The target is a clan AA aspartic protease from a Chloroflexota bacterium. The site is a stretch of its strands and neighboring loops, met by a 64-residue minibinder with an N-terminal loop and two helices. All structures and binding effects described here come from computation, and none has been measured.

Target sequence: MIRGRVNQRLEPVVSVSILDDYDTEHSFEFILDTGFSGHLTLPSDVINRLGLRYSGQRAVATADGFAHNVDVFTARVLLHESWRPVFVIRLDSFPLLGMRSLLGCRLSMNVHAGGRVVVEEMF

Starting binder: NNLKFSPTPEQLEELMKEMSRFFDKQLDEAIKNGDEKKAKRLKRIYRLHQDDLWEDYEKELEKQ

In silico complex, binder last:
């Protein structure tokens, strides 16, 4: 189970643990973004600090229809008591948690500042 | 803003291999500990996420 809160901007924020290249656990806040079809985004400084493994480039399409080449990494994340490898897109903005990380989960939230956010497996 | 991300077949294949290794390691640990509920849960999680990556793999091969 992943838990979080809706912030003052009405964004659902949750904490997710990620392993660095020495297998040390670090926790980061993510905005749950149902408009993002991947696993995670992270900014360059976090990717470098964690020593994440580079996996090449790929085009990412935005809502305006334009594609942008982005660097792709892999990371190991703790989701629902199990560690899983995921793709991480380098994006120099607040970290995003995408729909692929929510696969098989029920997302529940009270949409107001300070509202509860809960992500739970459906099995 | 919607962000649409489609990994390459090579990226997907690499992630599926890594996922299999992490699944096997965690499943073995659950079995050693006698944790039958966790073992069943891990099998369901693996199947769900691996099937998702496999579907993307097939779709990306069709584009090439």
């Amino acid at each position: 189970m992943i838990r979080g809160r809706v912030n003052q901007r009405l964004e659902p924020v949750v904490s997710v643990s990620i392993l660095d290249d020495y297998d040390t656990e670090h926790s980061f806040e993510f905005i749950l973004d149902t408009g993002f079809s991947g696993h995670l985004t992270l900014p360059s400084d976090v990717i470098n600090r964690l020593g994440l493994r580079y996996s090449g480039q790929r085009a990412v399409a935005t809502a305006d229809g334009f594609a942008h080449n982005v660097d792709v990494f892999t990371a190991r994340v703790l989701l629902h008591e199990s560690w899983r490898p995921v793709f991480v897109i380098r994006l120099d903005s607040f970290p995003l948690l995408g729909m692929r990380s929510l696969l098989g989960c029920r997302l529940s939230m009270n949409v107001h500042a300070g509202g509860r956010v809960v992500v739970e497996e459906m099995f | 803003n919607n962000l649409k991300f489609s990994p390459t077949p090579e990226q997907l294949e690499e992630l599926m291999k890594e996922m299999s290794r992490f699944f096997d390691k965690q499943l073995d640990e659950a079995i050693k500990n006698g944790d039958e509920k966790k073992a069943k849960r891990l099998k369901r999680i693996y199947r769900l996420h691996q099937d998702d990556l496999w579907e993307d793999y097939e779709k990306e091969l069709e584009k090439q």

Each variant is made from, and compared with, the best design so far, called the reference. Changes are always to the binder.

## Variant 1

What follows from shortening a helix 2 side chain with Leu48Val?

Result: The variant ranks about the same, so the starting design remains the reference. Leucine lies against the target's Leu103 and Phe123, while valine reaches only Leu103. The contact with Phe123 from this position seems dispensable.

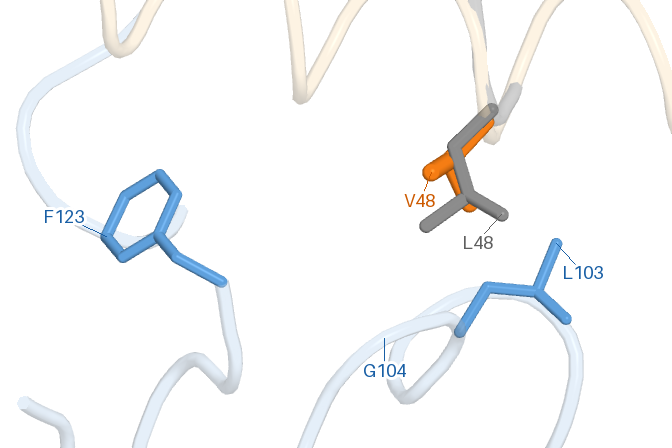
Leu48Val, with the old side chain in gray, the new one in orange and target Leu103, Gly104 and Phe123 in blue. The close-ups each come from a single predicted structure, whose polar contacts are dashed; only those that persist from model to model count as bonds in the text.

## Variant 2

How does Glu60Ile, late in helix 2, fare?

Result: It ranks worse and is dropped. Glutamate forms a salt bridge with target Arg58, whereas isoleucine finds no lasting partner. A hydrophobic group probably suits this charged neighborhood less well than a polar one.

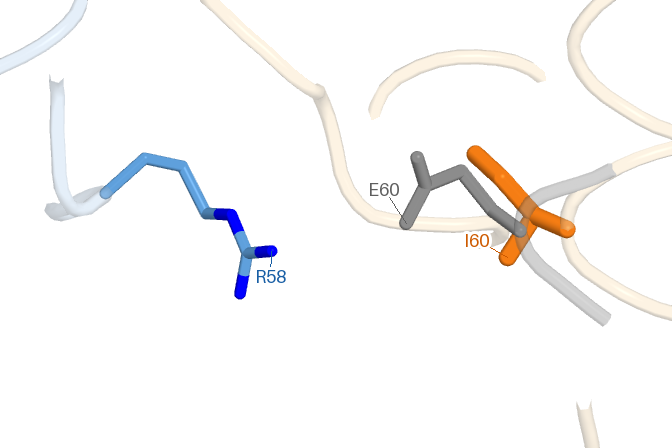
Glu60Ile shown with target Arg58.

## Variant 3

In helix 1, Phe22Met trades a ring for a flexible chain. What is the effect?

Result: The design ranks far better and becomes the reference. Phenylalanine rests on target Arg76 and Pro85; methionine keeps both and adds Trp83 and Arg84. Its unbranched, nonpolar chain plausibly follows the strand surface more closely than a rigid ring can.

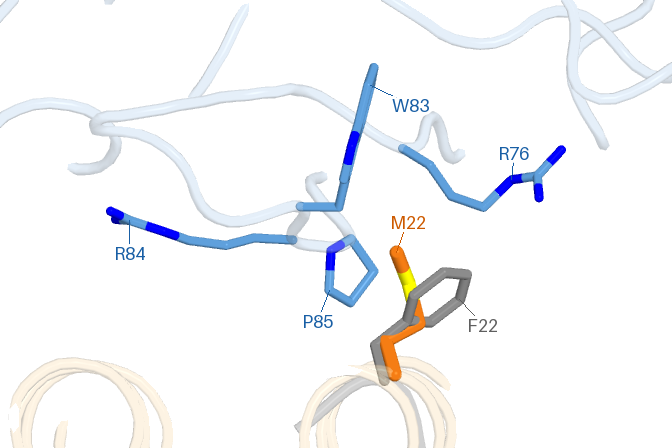
Phe22Met with target Arg76, Trp83, Arg84 and Pro85.

## Variant 4

What happens when helix 2 carries His49Trp + Asp56Ser?

Result: The pair ranks better and joins Met22 in the new reference. Histidine hydrogen-bonds to target Arg84 and touches it and Leu103, while the larger tryptophan lies against Leu79, Ser82 and Arg84. At binder position 56, a salt bridge to target Arg100 becomes a hydrogen bond.

Elsewhere, binder Tyr46 gains a hydrogen bond to the backbone of target Trp83, and binder Glu18 loses its salt bridge to target Arg53. Broader packing by tryptophan may contribute, but neither change is tested alone.

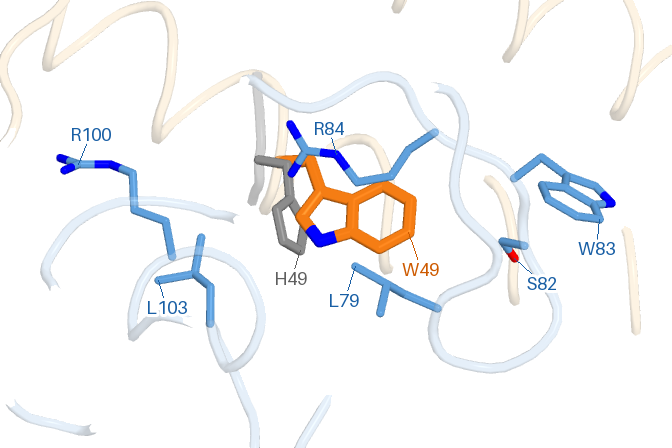
His49Trp with target Leu79, Ser82, Trp83, Arg84, Arg100 and Leu103.

## Variant 5

Arg41Lys keeps a positive charge in helix 2. Does the ranking move?

Result: Hardly at all, and the reference keeps arginine. Lysine reproduces the hydrogen bond to the backbone of target His80 and the salt bridges with Glu81 and Glu121. Its added packing against His80 brings no evident benefit.

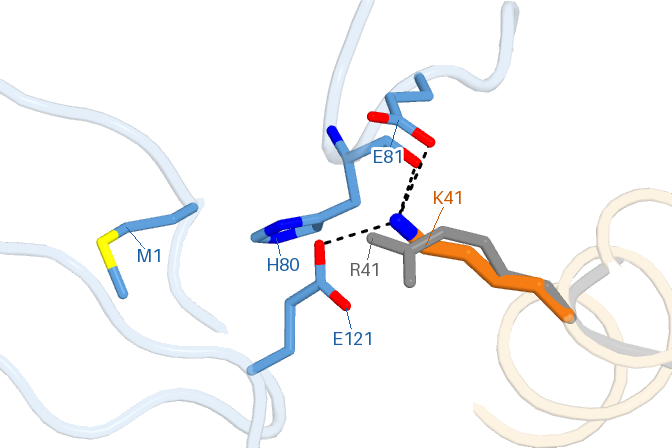
Arg41Lys with target His80, Glu81 and Glu121.

## Variant 6

What does Ser6Glu do in the N-terminal loop?

Result: The ranking is essentially unchanged, and serine stays. Either residue hydrogen-bonds to target Arg58 through its own backbone, which may explain why the swap matters little. The new acid forms no salt bridge.

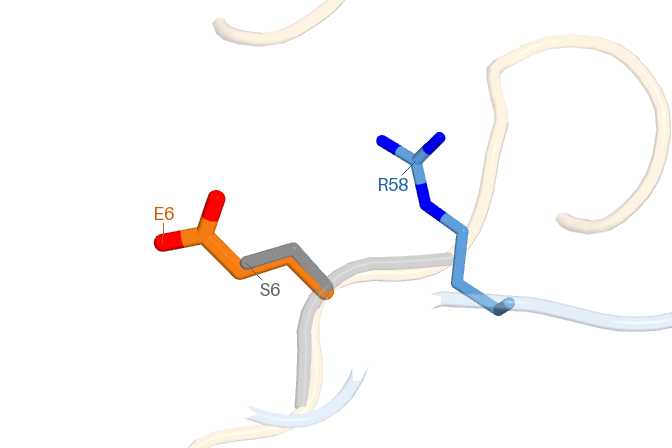
Ser6Glu shown with target Arg58.

## Variant 7

How does the design respond to Glu18Met in helix 1?

Result: It ranks about level with the reference and is not kept. Methionine retains glutamate's contact with target Pro85 and adds Thr74, while binder Glu14 gains a hydrogen bond to target Ser55. Extra contacts need not improve predicted binding.

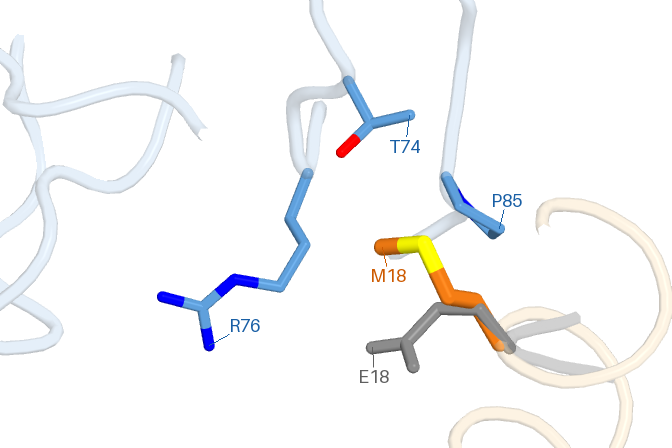
Glu18Met with target Thr74, Arg76 and Pro85.

## Variant 8

Where does Leu15Ala + Glu18Gly, both in helix 1, rank?

Result: Far worse, so both changes are discarded. Leucine spans target Thr74, Pro85, Val86 and Phe87, but alanine reaches only Phe87. Glycine merely grazes Pro85, and binder Leu12 loses contact with target Phe87. Lost packing is a likely cause, and glycine may also loosen the helix; their shares cannot be separated.

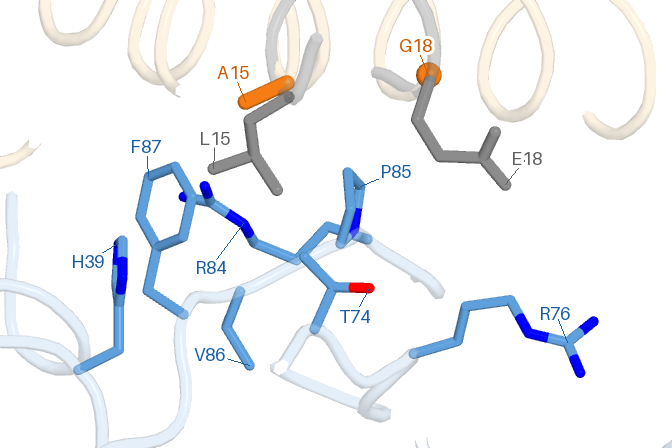
Leu15Ala + Glu18Gly with target residues including Thr74, Pro85, Val86 and Phe87.

## Variant 9

What comes of Lys4Met + Leu15Trp, in the loop and helix 1?

Result: This variant ranks worse and is set aside. Binder position 4 loses its backbone hydrogen bond with target Ala61. Tryptophan touches target Pro85 and Phe87 and bonds to the Pro85 backbone, but gives up Thr74 and Val86. Binder Leu12 leaves target Phe87, and binder Arg21 approaches the like-charged target Arg76. Either change could be responsible.

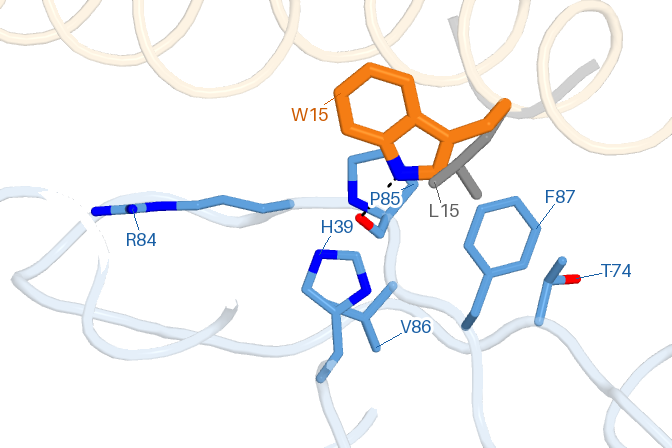
Leu15Trp with target His39, Thr74, Arg84, Pro85, Val86 and Phe87.

## Variant 10

How does Leu15Phe alone compare with the reference?

Result: It ranks worse, so leucine stays. The ring keeps target Pro85, Val86 and Phe87 but exchanges Thr74 for His39. Although binder Ile45 and Trp49 gain contacts, binder Leu12, Tyr46 and Trp49 lose theirs with target Phe87, Trp83 and Ser82, respectively. Aromatic bulk here appears to disturb the seating of both helices.

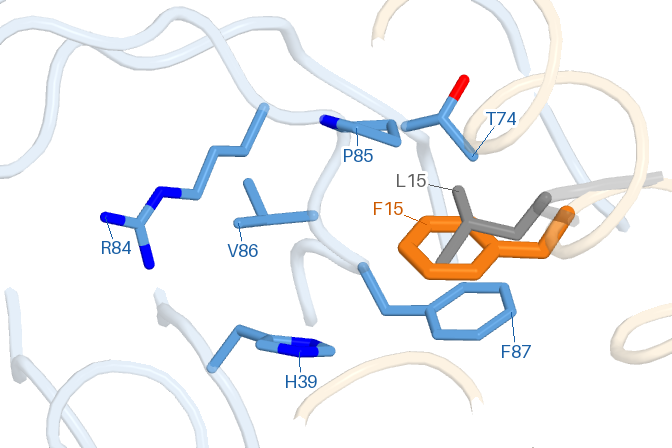
Leu15Phe with target His39, Thr74, Arg84, Pro85, Val86 and Phe87.

## Variant 11

Asn2Thr + Arg41Glu alters the loop and reverses a helix 2 charge. What follows?

Result: The rank holds roughly steady, and the reference stands. Threonine preserves the backbone hydrogen bond with target Ala63 and adds packing there. Glutamate loses arginine's links to target His80, Glu81 and Glu121, but binder Arg44 now pairs with target Glu121, perhaps compensating.

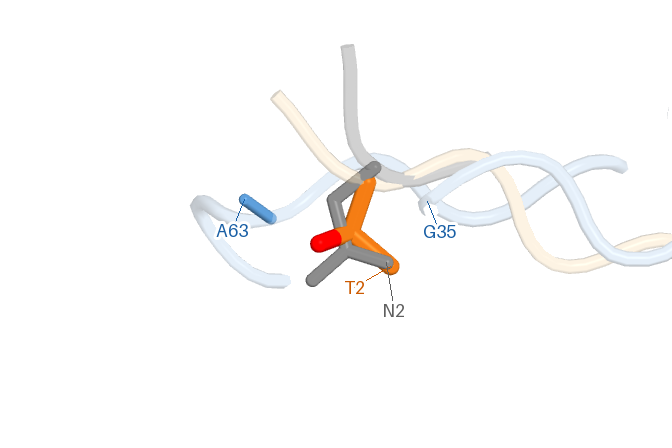
Asn2Thr with target Gly35 and Ala63.

## Variant 12

What is the outcome of Glu18Met + Glu60Gln, one change in each helix?

Result: The pair ranks about the same and is not adopted. Methionine again adds target Thr74, while glutamine only brushes target Arg58. Losing that salt bridge is thus tolerated here, unlike with Glu60Ile. Glutamine's polarity may be enough, although the accompanying change and the different reference leave this uncertain.

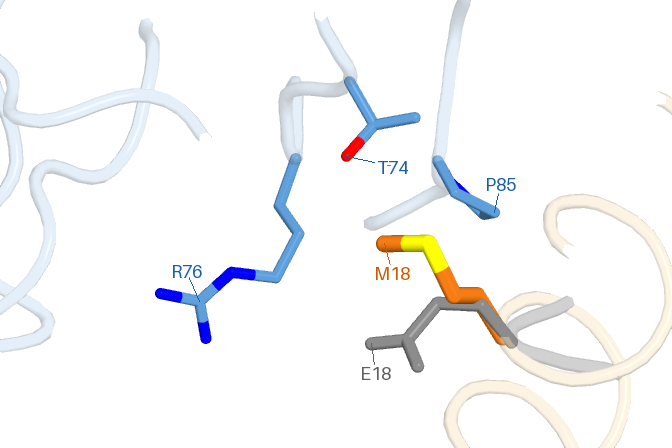
Glu18Met shown with target Thr74, Arg76 and Pro85.

## Variant 13

How does Gln26Val in helix 1 affect the design?

Result: Valine ranks worse, and glutamine is retained. Glutamine lies against target Trp83 and hydrogen-bonds to its backbone; valine, shorter and nonpolar, makes no stable contact. That loss probably explains the decline, which comes even though binder Glu18 regains its salt bridge with target Arg53.

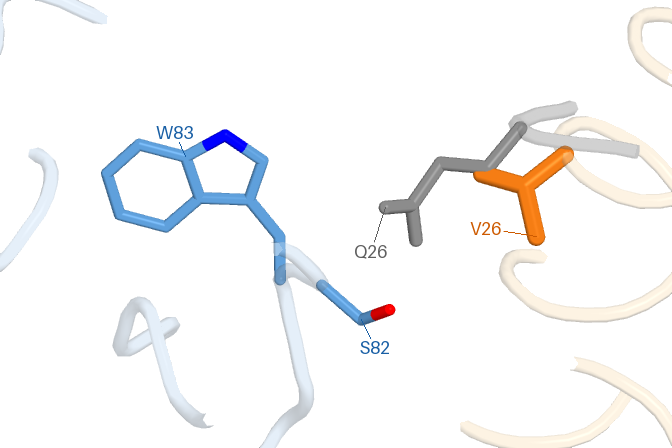
Gln26Val with target Ser82 and Trp83.

## Variant 14

What happens with Gln11Thr + Ile45Val, in helices 1 and 2?

Result: The combination ranks worse and is dropped. Threonine keeps target Phe87 and adds Arg58, but lacks glutamine's hydrogen bond to the Ser55 backbone. Valine touches target His80 instead of Phe123. Binder Ser6 and Glu60 also lose their polar links to target Arg58. The cost cannot be assigned to either change alone.

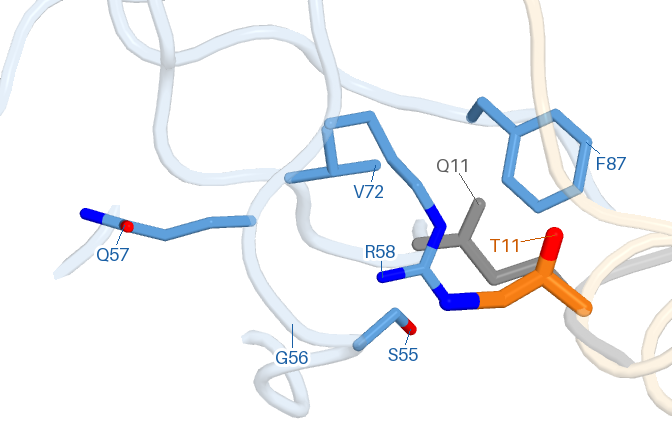
Gln11Thr with target residues including Ser55, Arg58 and Phe87.

## Variant 15

Where does Lys4Tyr + Arg41Glu, in the loop and helix 2, stand?

Result: It ranks roughly even with the reference, which stays. Tyrosine maintains the backbone hydrogen bond with target Ala61 and also leans on that residue. Glutamate again forfeits arginine's contacts, now sitting near the like-charged target Glu121. The salt bridges from binder position 41 seem inessential, unless tyrosine offsets their loss.

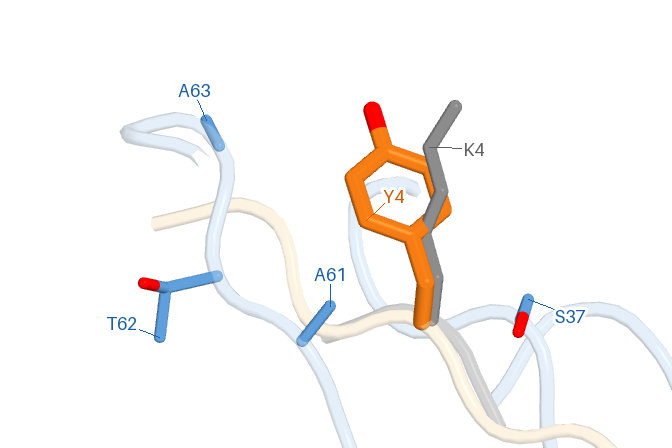
Lys4Tyr with target Ser37, Ala61, Thr62 and Ala63.

## Variant 16

What do Leu3Met + Gln11Asn, in the loop and helix 1, do together?

Result: They rank worse and are not carried forward. Methionine keeps the backbone pairing with target Gly35 and Ser37 and the contact with Phe36, but loses a further hydrogen bond to Ser37. Asparagine preserves glutamine's contacts with target Ser55 and Phe87. Binder Asn2 and Phe5 lose hydrogen bonds to target Ala63 and Ser37, respectively, suggesting a less settled loop, though either change might cause it.

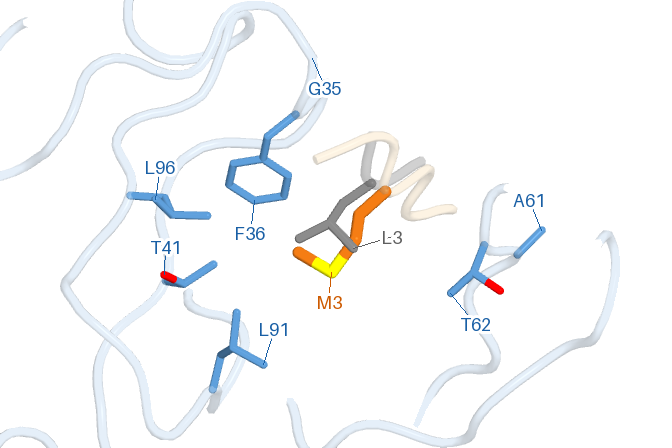
Leu3Met with target residues including Gly35, Phe36, Leu91 and Leu96.

## What the predictions favor

The best design overall is variant 4, carrying Phe22Met + His49Trp + Asp56Ser. It ranks far better than the start, and its interface is predicted with confidence.

Final binder: NNLKFSPTPEQLEELMKEMSRMFDKQLDEAIKNGDEKKAKRLKRIYRLWQDDLWESYEKELEKQ

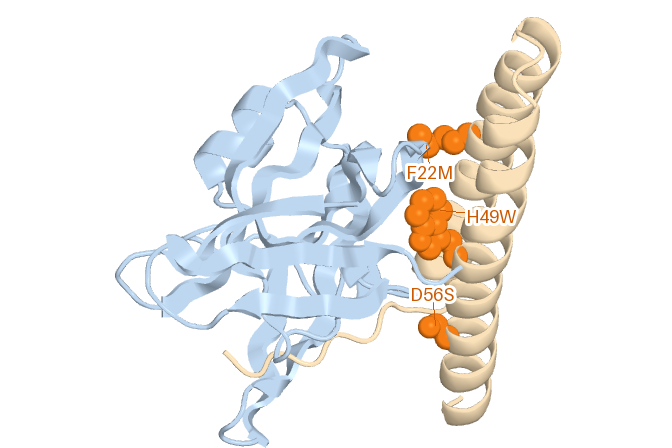
The final complex, with the target pale blue, the binder pale orange and side chains that differ from the start as orange spheres.

The predictions favor an N-terminal loop whose backbone pairs with target Gly35, Ser37, Ala61 and Ala63, with binder Leu3 and Phe5 supplying nonpolar packing. Binder positions 2, 4 and 6 accept other side chains in variants that preserve their backbone bonds.

In helix 1, the clearest preference is flexible methionine at position 22, along target Trp83 to Pro85. Binder position 15 favors mid-sized leucine, since every variant with a smaller or aromatic residue there ranks worse. Binder Gln26 supplies a polar side chain that reaches the target backbone, as does Gln11, though the latter is changed only in combinations.

In helix 2, Trp49 and Ser56 are favored as a pair, and position 60 appears best kept polar, while positions 41 and 48 are more permissive. The changes to avoid, by these predictions, are those that shrink or enlarge position 15, put branched hydrophobic residues at 26 or 60, or disrupt the loop's backbone pairing with the target.